Nanobody designs against a Streptomyces DUF1048 protein

The target was a DUF1048 domain-containing protein from Streptomyces. Its site was mostly helical, with hydrophobic side chains bordered by acidic residues and loops.

Target sequence: MGIQDIIEGKKQWRAHTARVKALPPDYRIVYKEMQKYLFKVGPIDLPDGPLLPGIVDFFETGAAAGKGVLELIGNDVAAFCDDLIKDAPTHADVYQASLNGGPGTAVK

Starting nanobody (VHH) sequence: EVQLVESGGGLVQAGGSLRLSCAASGSISSTIFMGWYRQAPGKQRVVVASIYRETRIVYSNSVKGRFTISRDNAKNTVYLQMNSLKPEDTAVYYCWLLLSPEEEYWGQGTQVTVSS

Predicted structure:
Amino acid sequence: MGIQDIIEGKKQWRAHTARVKALPPDYRIVYKEMQKYLFKVGPIDLPDGPLLPGIVDFFETGAAAGKGVLELIGNDVAAFCDDLIKDAPTHADVYQASLNGGPGTAVK
Amino acid sequence: EVQLVESGGGLVQAGGSLRLSCAASGSISSTIFMGWYRQAPGKQRVVVASIYRETRIVYSNSVKGRFTISRDNAKNTVYLQMNSLKPEDTAVYYCWLLLSPEEEYWGQGTQVTVSS
Repeated sequence: MGIQDIIEGKKQWRAHTARVKALPPDYRIVYKEMQKYLFKVGPIDLPDGPLLPGIVDFFETGAAAGKGVLELIGNDVAAFCDDLIKDAPTHADVYQASLNGGPGTAVK
Repeated sequence: EVQLVESGGGLVQAGGSLRLSCAASGSISSTIFMGWYRQAPGKQRVVVASIYRETRIVYSNSVKGRFTISRDNAKNTVYLQMNSLKPEDTAVYYCWLLLSPEEEYWGQGTQVTVSS
């Protein structure tokens, strides 16, 4: 990874953060709770991966269409997050594997 | 690895219709997000329509009521039906799939030009 890749990564993250700040307040609150949850249990490469930008695309579009955030994702934010990541290894899967003595025991 | 190939673009007069197709080289049945994006000359790429799994669909306000996103899992294809086209719909249209939290794919784009 070169210096240009690091510079591009920082630009993308700043642009992503600005987009989140521009969301309506209830969308921002839910996004922050989702992000916190997903960092705890979600895929290890979450900050560099496409999931968070994809969620913001979806939120921006729903907000612009006049939908409330819970109308868009349902009343159970954690359930929505679980569905987003249901087939990917997560921090919780990795943590549970370390408790059970190895990577091969994390599969449900 | 999934490859996406867009087709169906072209030149059309205002008020006309086009149907864009996005053929995937692999299964799309478990996709988290599917979307159509567009980029007009000198502007940023923006979302036009997005579908979460098979349940929640949103459209940008500029296309709501005129465009319809859909999917055909048997053909591994995502569609964008574009009706009542306007000159401001002129753009390169891109298909995007998020198959898993770390696995996204973009098409190379198809040009749509709407003449007045």

Binding was never measured; all structures and outcomes here were computed. Numbering is sequential along each chain and follows no antibody scheme. Each design was made from the running best, initially the starting nanobody.

Design 1. With F33Y, binding was predicted to be far poorer. The binder's Phe33, in CDR1, had rested against target Gly54, Ile55, Phe58 and Leu84, whereas the variant could not be placed reliably. The added hydroxyl was probably costly to bury in this nonpolar patch.

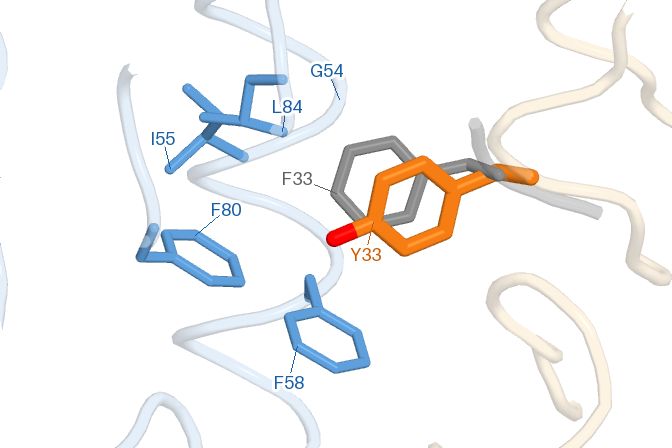
F33Y on the earlier pose, with the old side chain gray, the new one orange, and target Gly54, Ile55, Phe58, Phe80 and Leu84 blue. These views use one predicted model apiece and draw its polar contacts as dashes; the text follows the consensus of the predictions, so the two can differ.

Design 2. Note on L98S: predicted binding went down sharply. Leu98 in the binder's CDR3 had covered target Pro50 and Leu51, and with serine no dependable complex emerged. A small polar side chain presumably could not replace that hydrophobic cover.

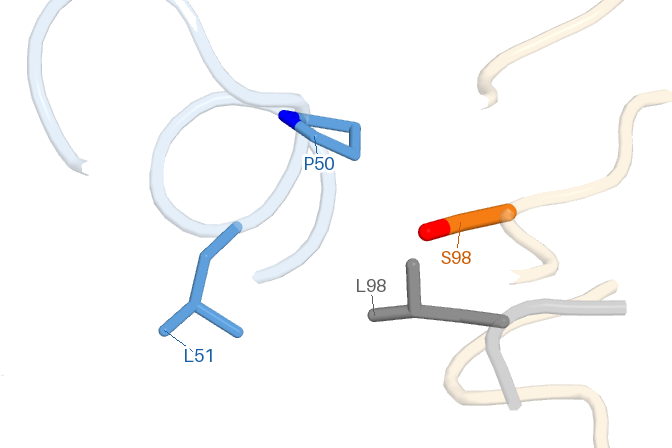
L98S beside target Pro50 and Leu51.

Design 3. The F33I, L98M mutant was expected to bind far less avidly than the running best. Its placement was uncertain although both side chains stayed hydrophobic. Shape may therefore have mattered around target Phe58 and Leu51, though neither edit could be blamed alone.

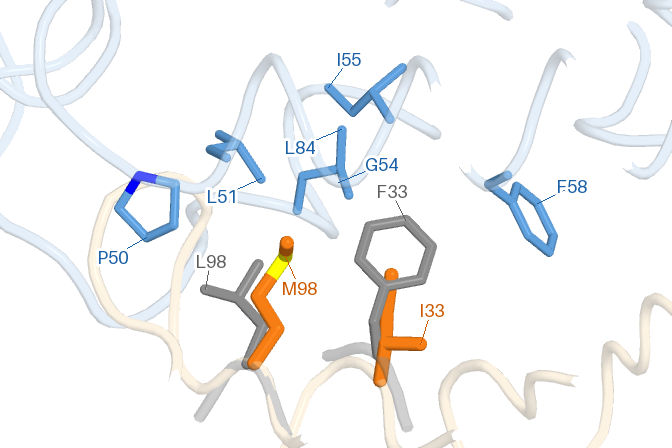
F33I and L98M on the earlier pose, near target Pro50, Leu51, Phe58 and Leu84.

Design 4. Judged against the running best, the L98P variant's modelled hold was much looser. No trustworthy binding geometry remained. Proline lacks leucine's reach toward target Pro50 and Leu51, and its constrained backbone may also have distorted CDR3.

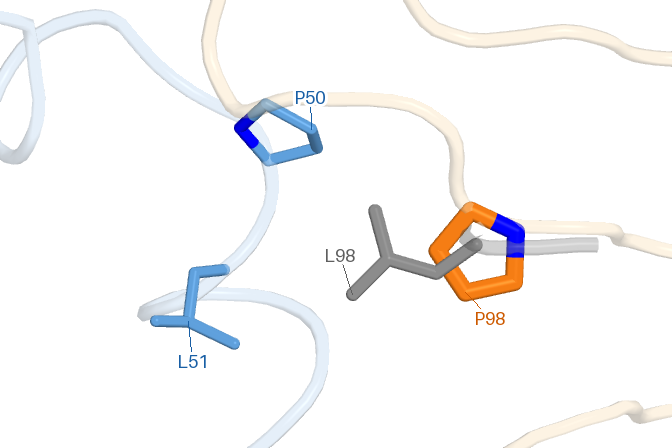
L98P on the earlier pose, near target Pro50 and Leu51.

Design 5. With Y59D, binding was predicted to be better, and this became the running best. Old and new side chains at this CDR2 position only grazed target Thr61 and Ala65. Elsewhere, binder Val47 gained contact with target Asp57, binder Arg56 lost its hydrogen bond to the target's Leu72 backbone, and binder Val58 left target Lys67. These shifts did not clearly explain the gain.

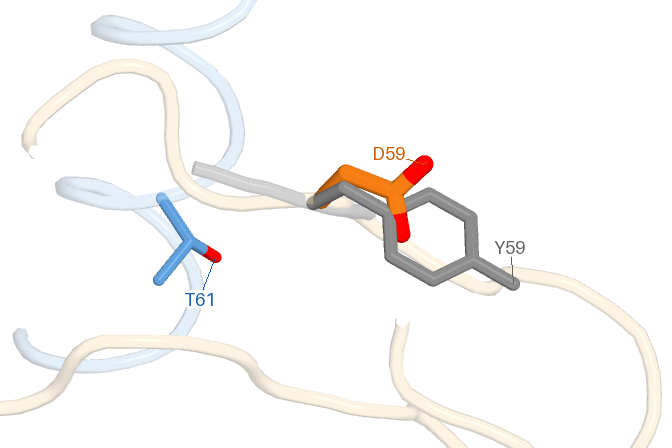
Y59D beside target Thr61.

Design 6. Note on R56Y with E104D: predicted binding went up, and both edits were carried forward. Neither arginine nor tyrosine at CDR2 position 56 touched the target consistently, while CDR3's Asp104 met target Pro50 as glutamate had. The contacts left the improvement unexplained, and neither edit could take sole credit.

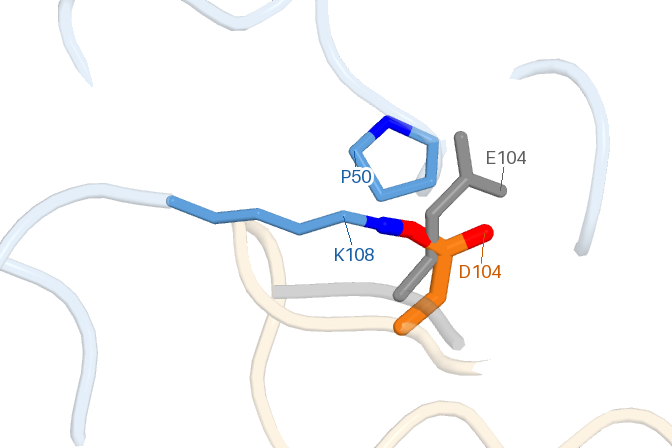
E104D with target Pro50 and Lys108.

Design 7. The Y56T mutant was expected to bind much less avidly than the running best. It had no reliable placement, even though binder Tyr56 had made no lasting target contact. Exchanging the ring for a small branched side chain may have acted indirectly, since no lost contact accounted for the drop.

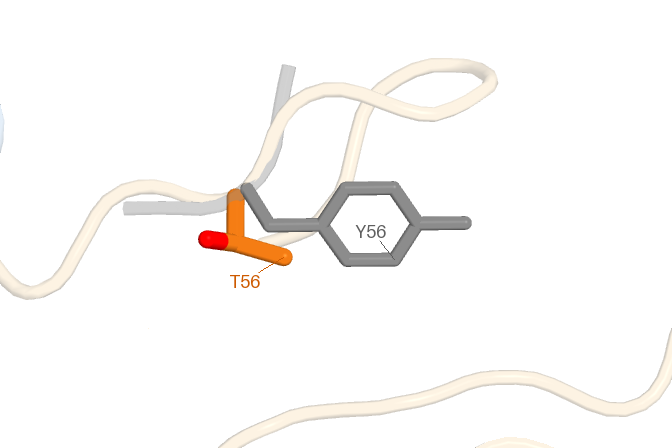
Y56T on the earlier pose, with no target residue near enough to draw.

Design 8. Judged against the running best, the S50N, Y56T, D104E variant's modelled hold was firmer, and all three edits were kept. In CDR2, Ser50 had simply touched target Phe58. Asn50 retained that contact, lay against target Thr61, and hydrogen-bonded to both Thr61 and the target's Asp57 backbone, so the longer amide apparently reached partners that serine could not.

Binder Thr56 and Val58 now met target Phe58, binder Val47 reached target Thr61, and binder Glu104 stayed on target Pro50. Binder Ile57 lost target Lys67 and Leu72, and binder Trp96 lost its packing against target Gly54. The effect of Y56T, damaging alone, seemed to depend on its companions.

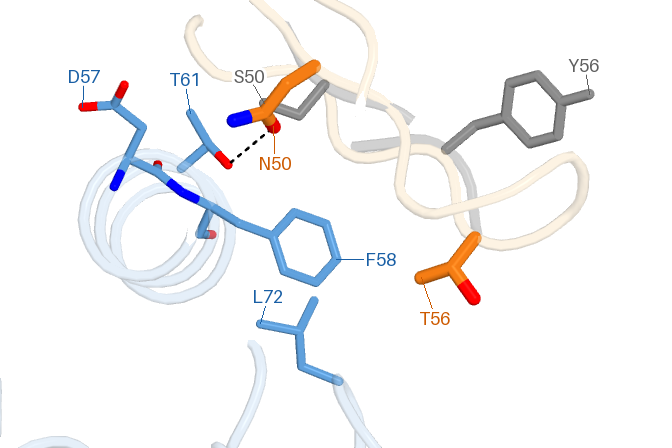
S50N and Y56T with target Asp57, Phe58, Thr61 and Leu72.

Design 9. With S30G and E102L, binding was predicted to be comparable, so design 8 remained the running best. CDR1 position 30 had no consistent contact in either form. In CDR3, Leu102 still lay against target Pro43 and Asp45, but lacked both glutamate's hydrogen bond to the Asp45 backbone and its like charge near that residue. The loss and the relief may have cancelled.

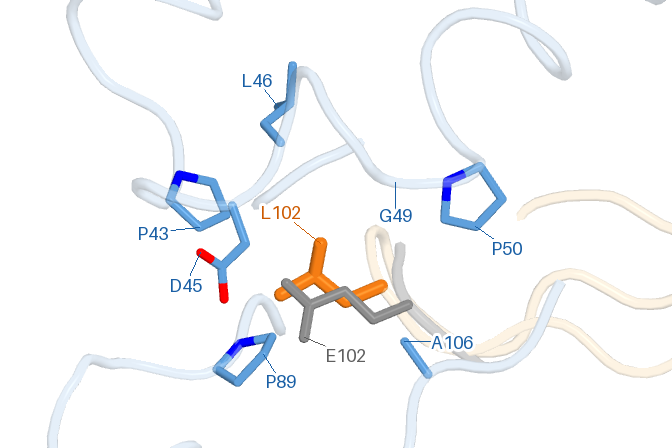
E102L with nearby target residues, including Pro43 and Asp45.

Design 10. Note on Y52L with P101N: predicted binding went down steeply. CDR2's Tyr52 had contacted target Phe58, Phe80 and Leu84 and hydrogen-bonded to target Asp83; leucine kept only the phenylalanines. CDR3's Pro101 had nestled among target Pro43, Leu51, Ile85 and Ala88, whereas asparagine met target Asp87 instead. Binder Phe33 also lost target Leu84. A new hydrogen bond from binder Ser100 to target Asp87 apparently could not offset the lost hydrophobic packing, and either edit could have driven the decline.

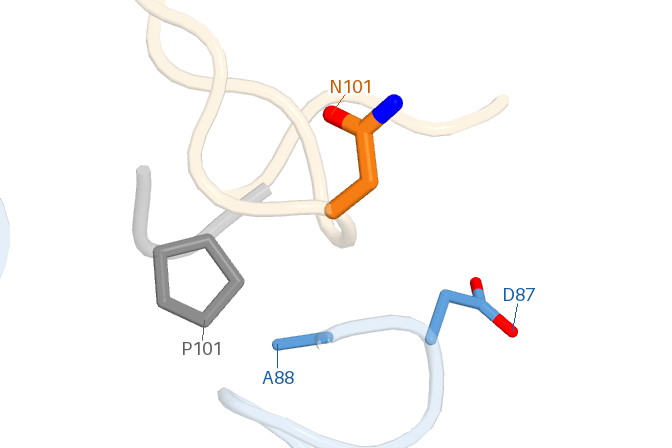
P101N near target Asp87 and Ala88, with the old binder laid onto the new pose.

Design 11. The I51D, Y52R, R53P mutant was expected to bind far less avidly than the running best. No credible complex emerged. These CDR2 edits removed binder Tyr52's aromatic packing and binder Arg53's salt bridge to target Asp83. Binder Ile51 had made no regular target contact, but a charge there might have disturbed the fold. The effects could not be separated.

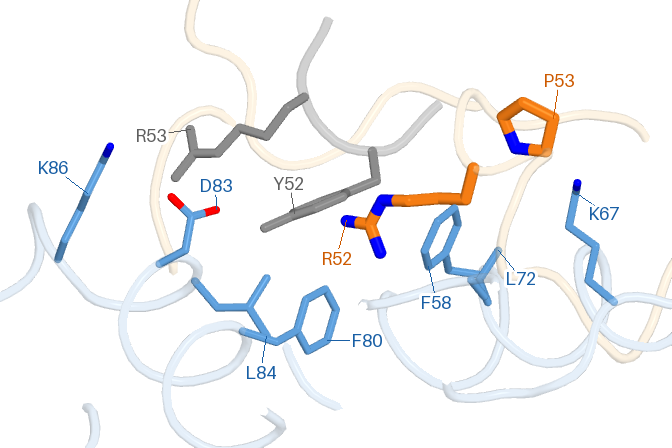
Y52R and R53P on the earlier pose, near target Phe58, Phe80, Asp83 and Lys86.

Design 12. Judged against the running best, the E103T variant's modelled hold was neither firmer nor looser, and the edit was not kept. CDR3's Glu103 had no stable target partner, and threonine only brushed target Pro50, while binder Trp96 regained target Gly54. Position 103 seemed to contribute little.

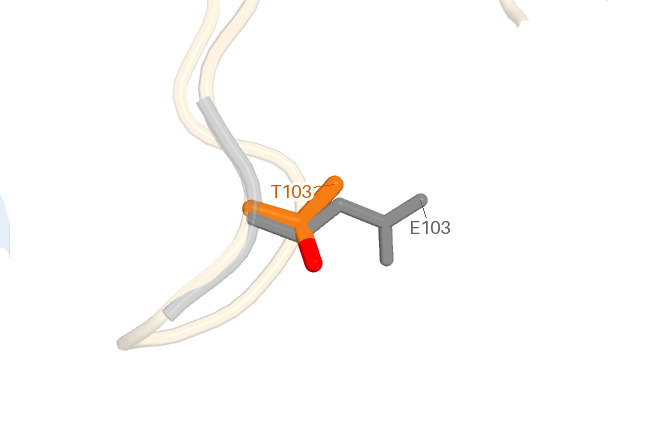
E103T, with no target residue near enough to draw.

Design 13. With F33L and L98Y, binding was predicted to be far poorer. The binder's position on the target became uncertain. Leucine may have underfilled the space by target Ile55 and Phe58, or tyrosine may have crowded target Pro50 and Leu51; the paired edits left both possibilities open.

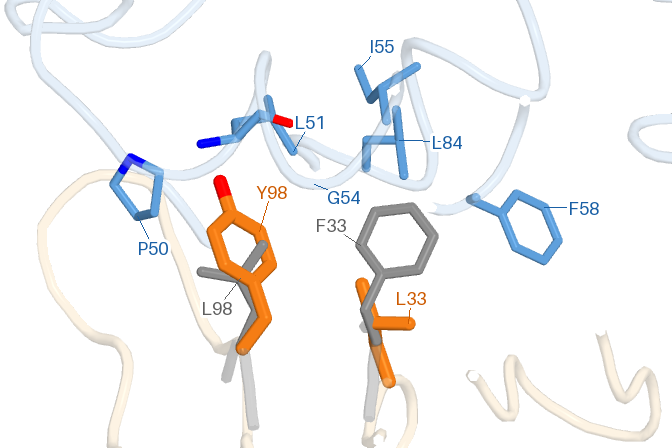
F33L and L98Y on the earlier pose, near target Pro50, Leu51, Ile55 and Phe58.

Design 14. Note on R53D: predicted binding fell a long way. Binder Arg53 had formed a salt bridge with target Asp83 and a hydrogen bond to its backbone, despite lying near the positive target Lys86. The variant could not be placed with confidence. Reversing the charge probably turned attraction to Asp83 into repulsion, outweighing any benefit near Lys86.

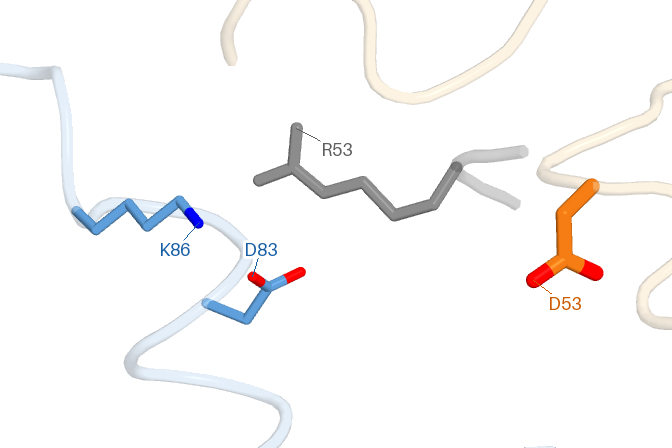
R53D on the earlier pose, near target Asp83 and Lys86.

Design 15. The N50W mutant was expected to bind much less avidly than the running best. Binder Asn50 had hydrogen-bonded to target Asp57 and Thr61, and with tryptophan no convincing arrangement remained. The bulky indole probably could neither fit beside target Phe58 nor reproduce those bonds.

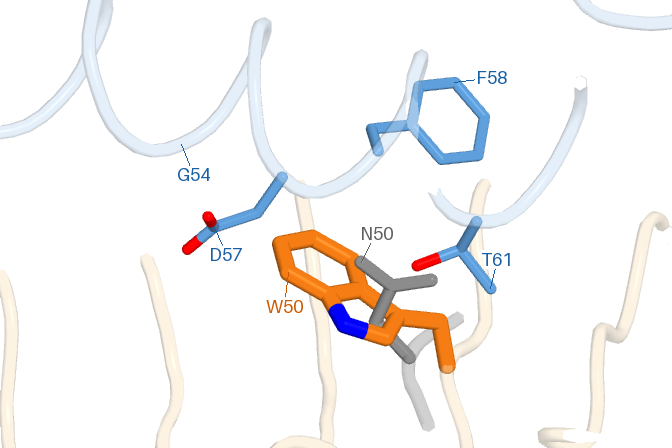
N50W with target Gly54, Asp57, Phe58 and Thr61.

Design 16. Judged against the running best, the N50S variant's modelled hold was looser. Serine lost asparagine's hydrogen bonds and only skimmed target Phe58 and Thr61. Binder Val47 also parted from target Asp57 and Thr61, and binder Tyr52 from target Leu84. This reversal isolated binder Asn50, supporting its contribution to design 8.

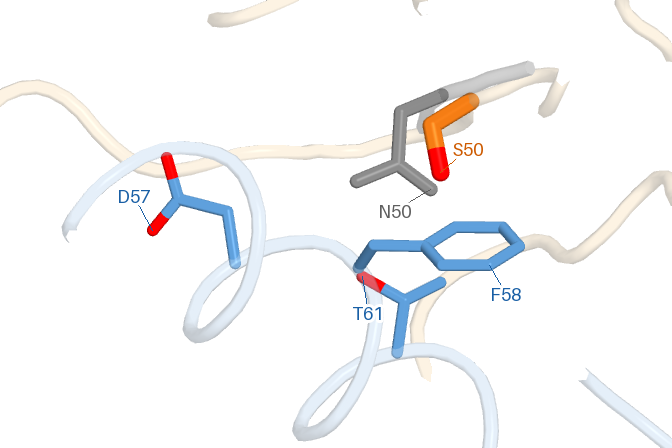
N50S with target Asp57, Phe58 and Thr61.

Design 17. With F33Y, N50R and W96Y, binding was predicted to be far poorer. No reliable complex was obtained. F33Y had already been damaging alone, and arginine may have been too long for binder Asn50's niche, even with the acidic target Asp57 nearby. CDR3's Trp96 had only grazed target Gly54, and the effect of replacing it remained unknown.

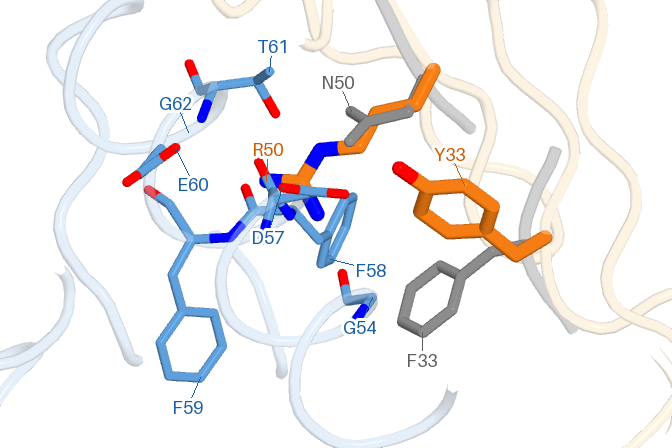
N50R and F33Y on the earlier pose, near target Gly54, Asp57, Phe58 and Thr61.

Design 18. Note on Y52H: predicted binding went down. Histidine preserved binder Tyr52's contacts with target Phe58 and Phe80 and its hydrogen bond to target Asp83, but no longer reached target Leu84. The smaller, more polar ring probably covered this hydrophobic surface less well.

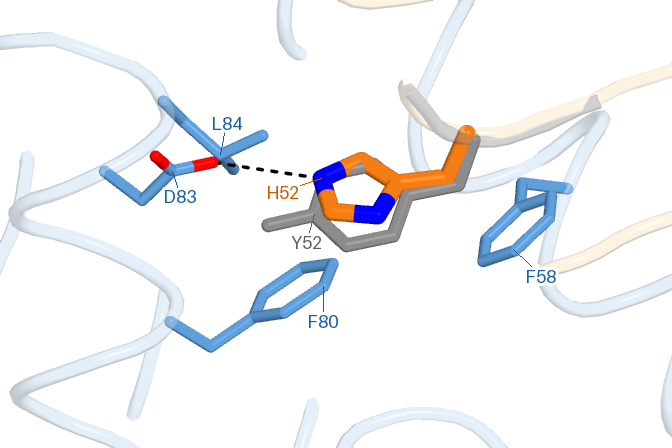
Y52H with target Phe58, Phe80, Asp83 and Leu84.

The overall best was design 8, which differed from the start by S50N, R56T and Y59D. It was predicted to bind far better than the starting nanobody, with a confidently modelled interface.

Final sequence: EVQLVESGGGLVQAGGSLRLSCAASGSISSTIFMGWYRQAPGKQRVVVANIYRETTIVDSNSVKGRFTISRDNAKNTVYLQMNSLKPEDTAVYYCWLLLSPEEEYWGQGTQVTVSS

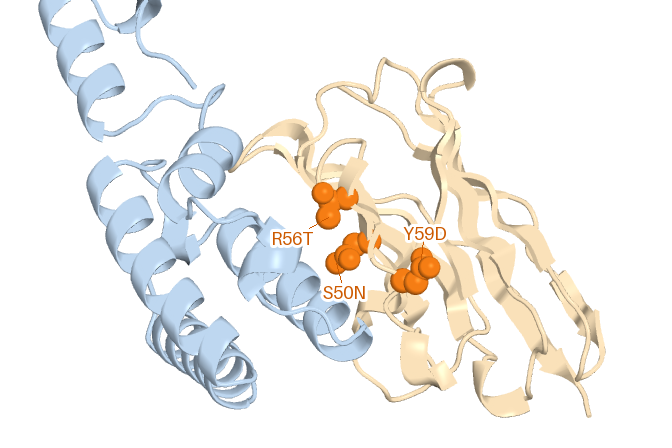
The final complex, with the target pale blue, the binder pale orange, and side chains that differ from the start as orange spheres.

The predictions favored a binder that covered the target's hydrophobic surface with closely fitting side chains. Binder Phe33 and Tyr52 supplied aromatic rings around target Phe58 and Leu84, while binder Leu98 supplied an aliphatic side chain over target Pro50 and Leu51. Binder Pro101 added nonpolar packing nearby, though it was never edited alone. Among polar contacts, they favored a compact amide at binder position 50 for target Asp57 and Thr61, and a positive arginine at binder position 53 for target Asp83. Binder Asp59 helped for unclear reasons, position 56 depended on context, and positions 30, 102 and 103 tolerated the edits tried. On the binder, the predictions argued against a hydroxyl on the ring at 33, serine or proline at 98, serine or great bulk at 50, a smaller ring at 52, and a negative charge at 53.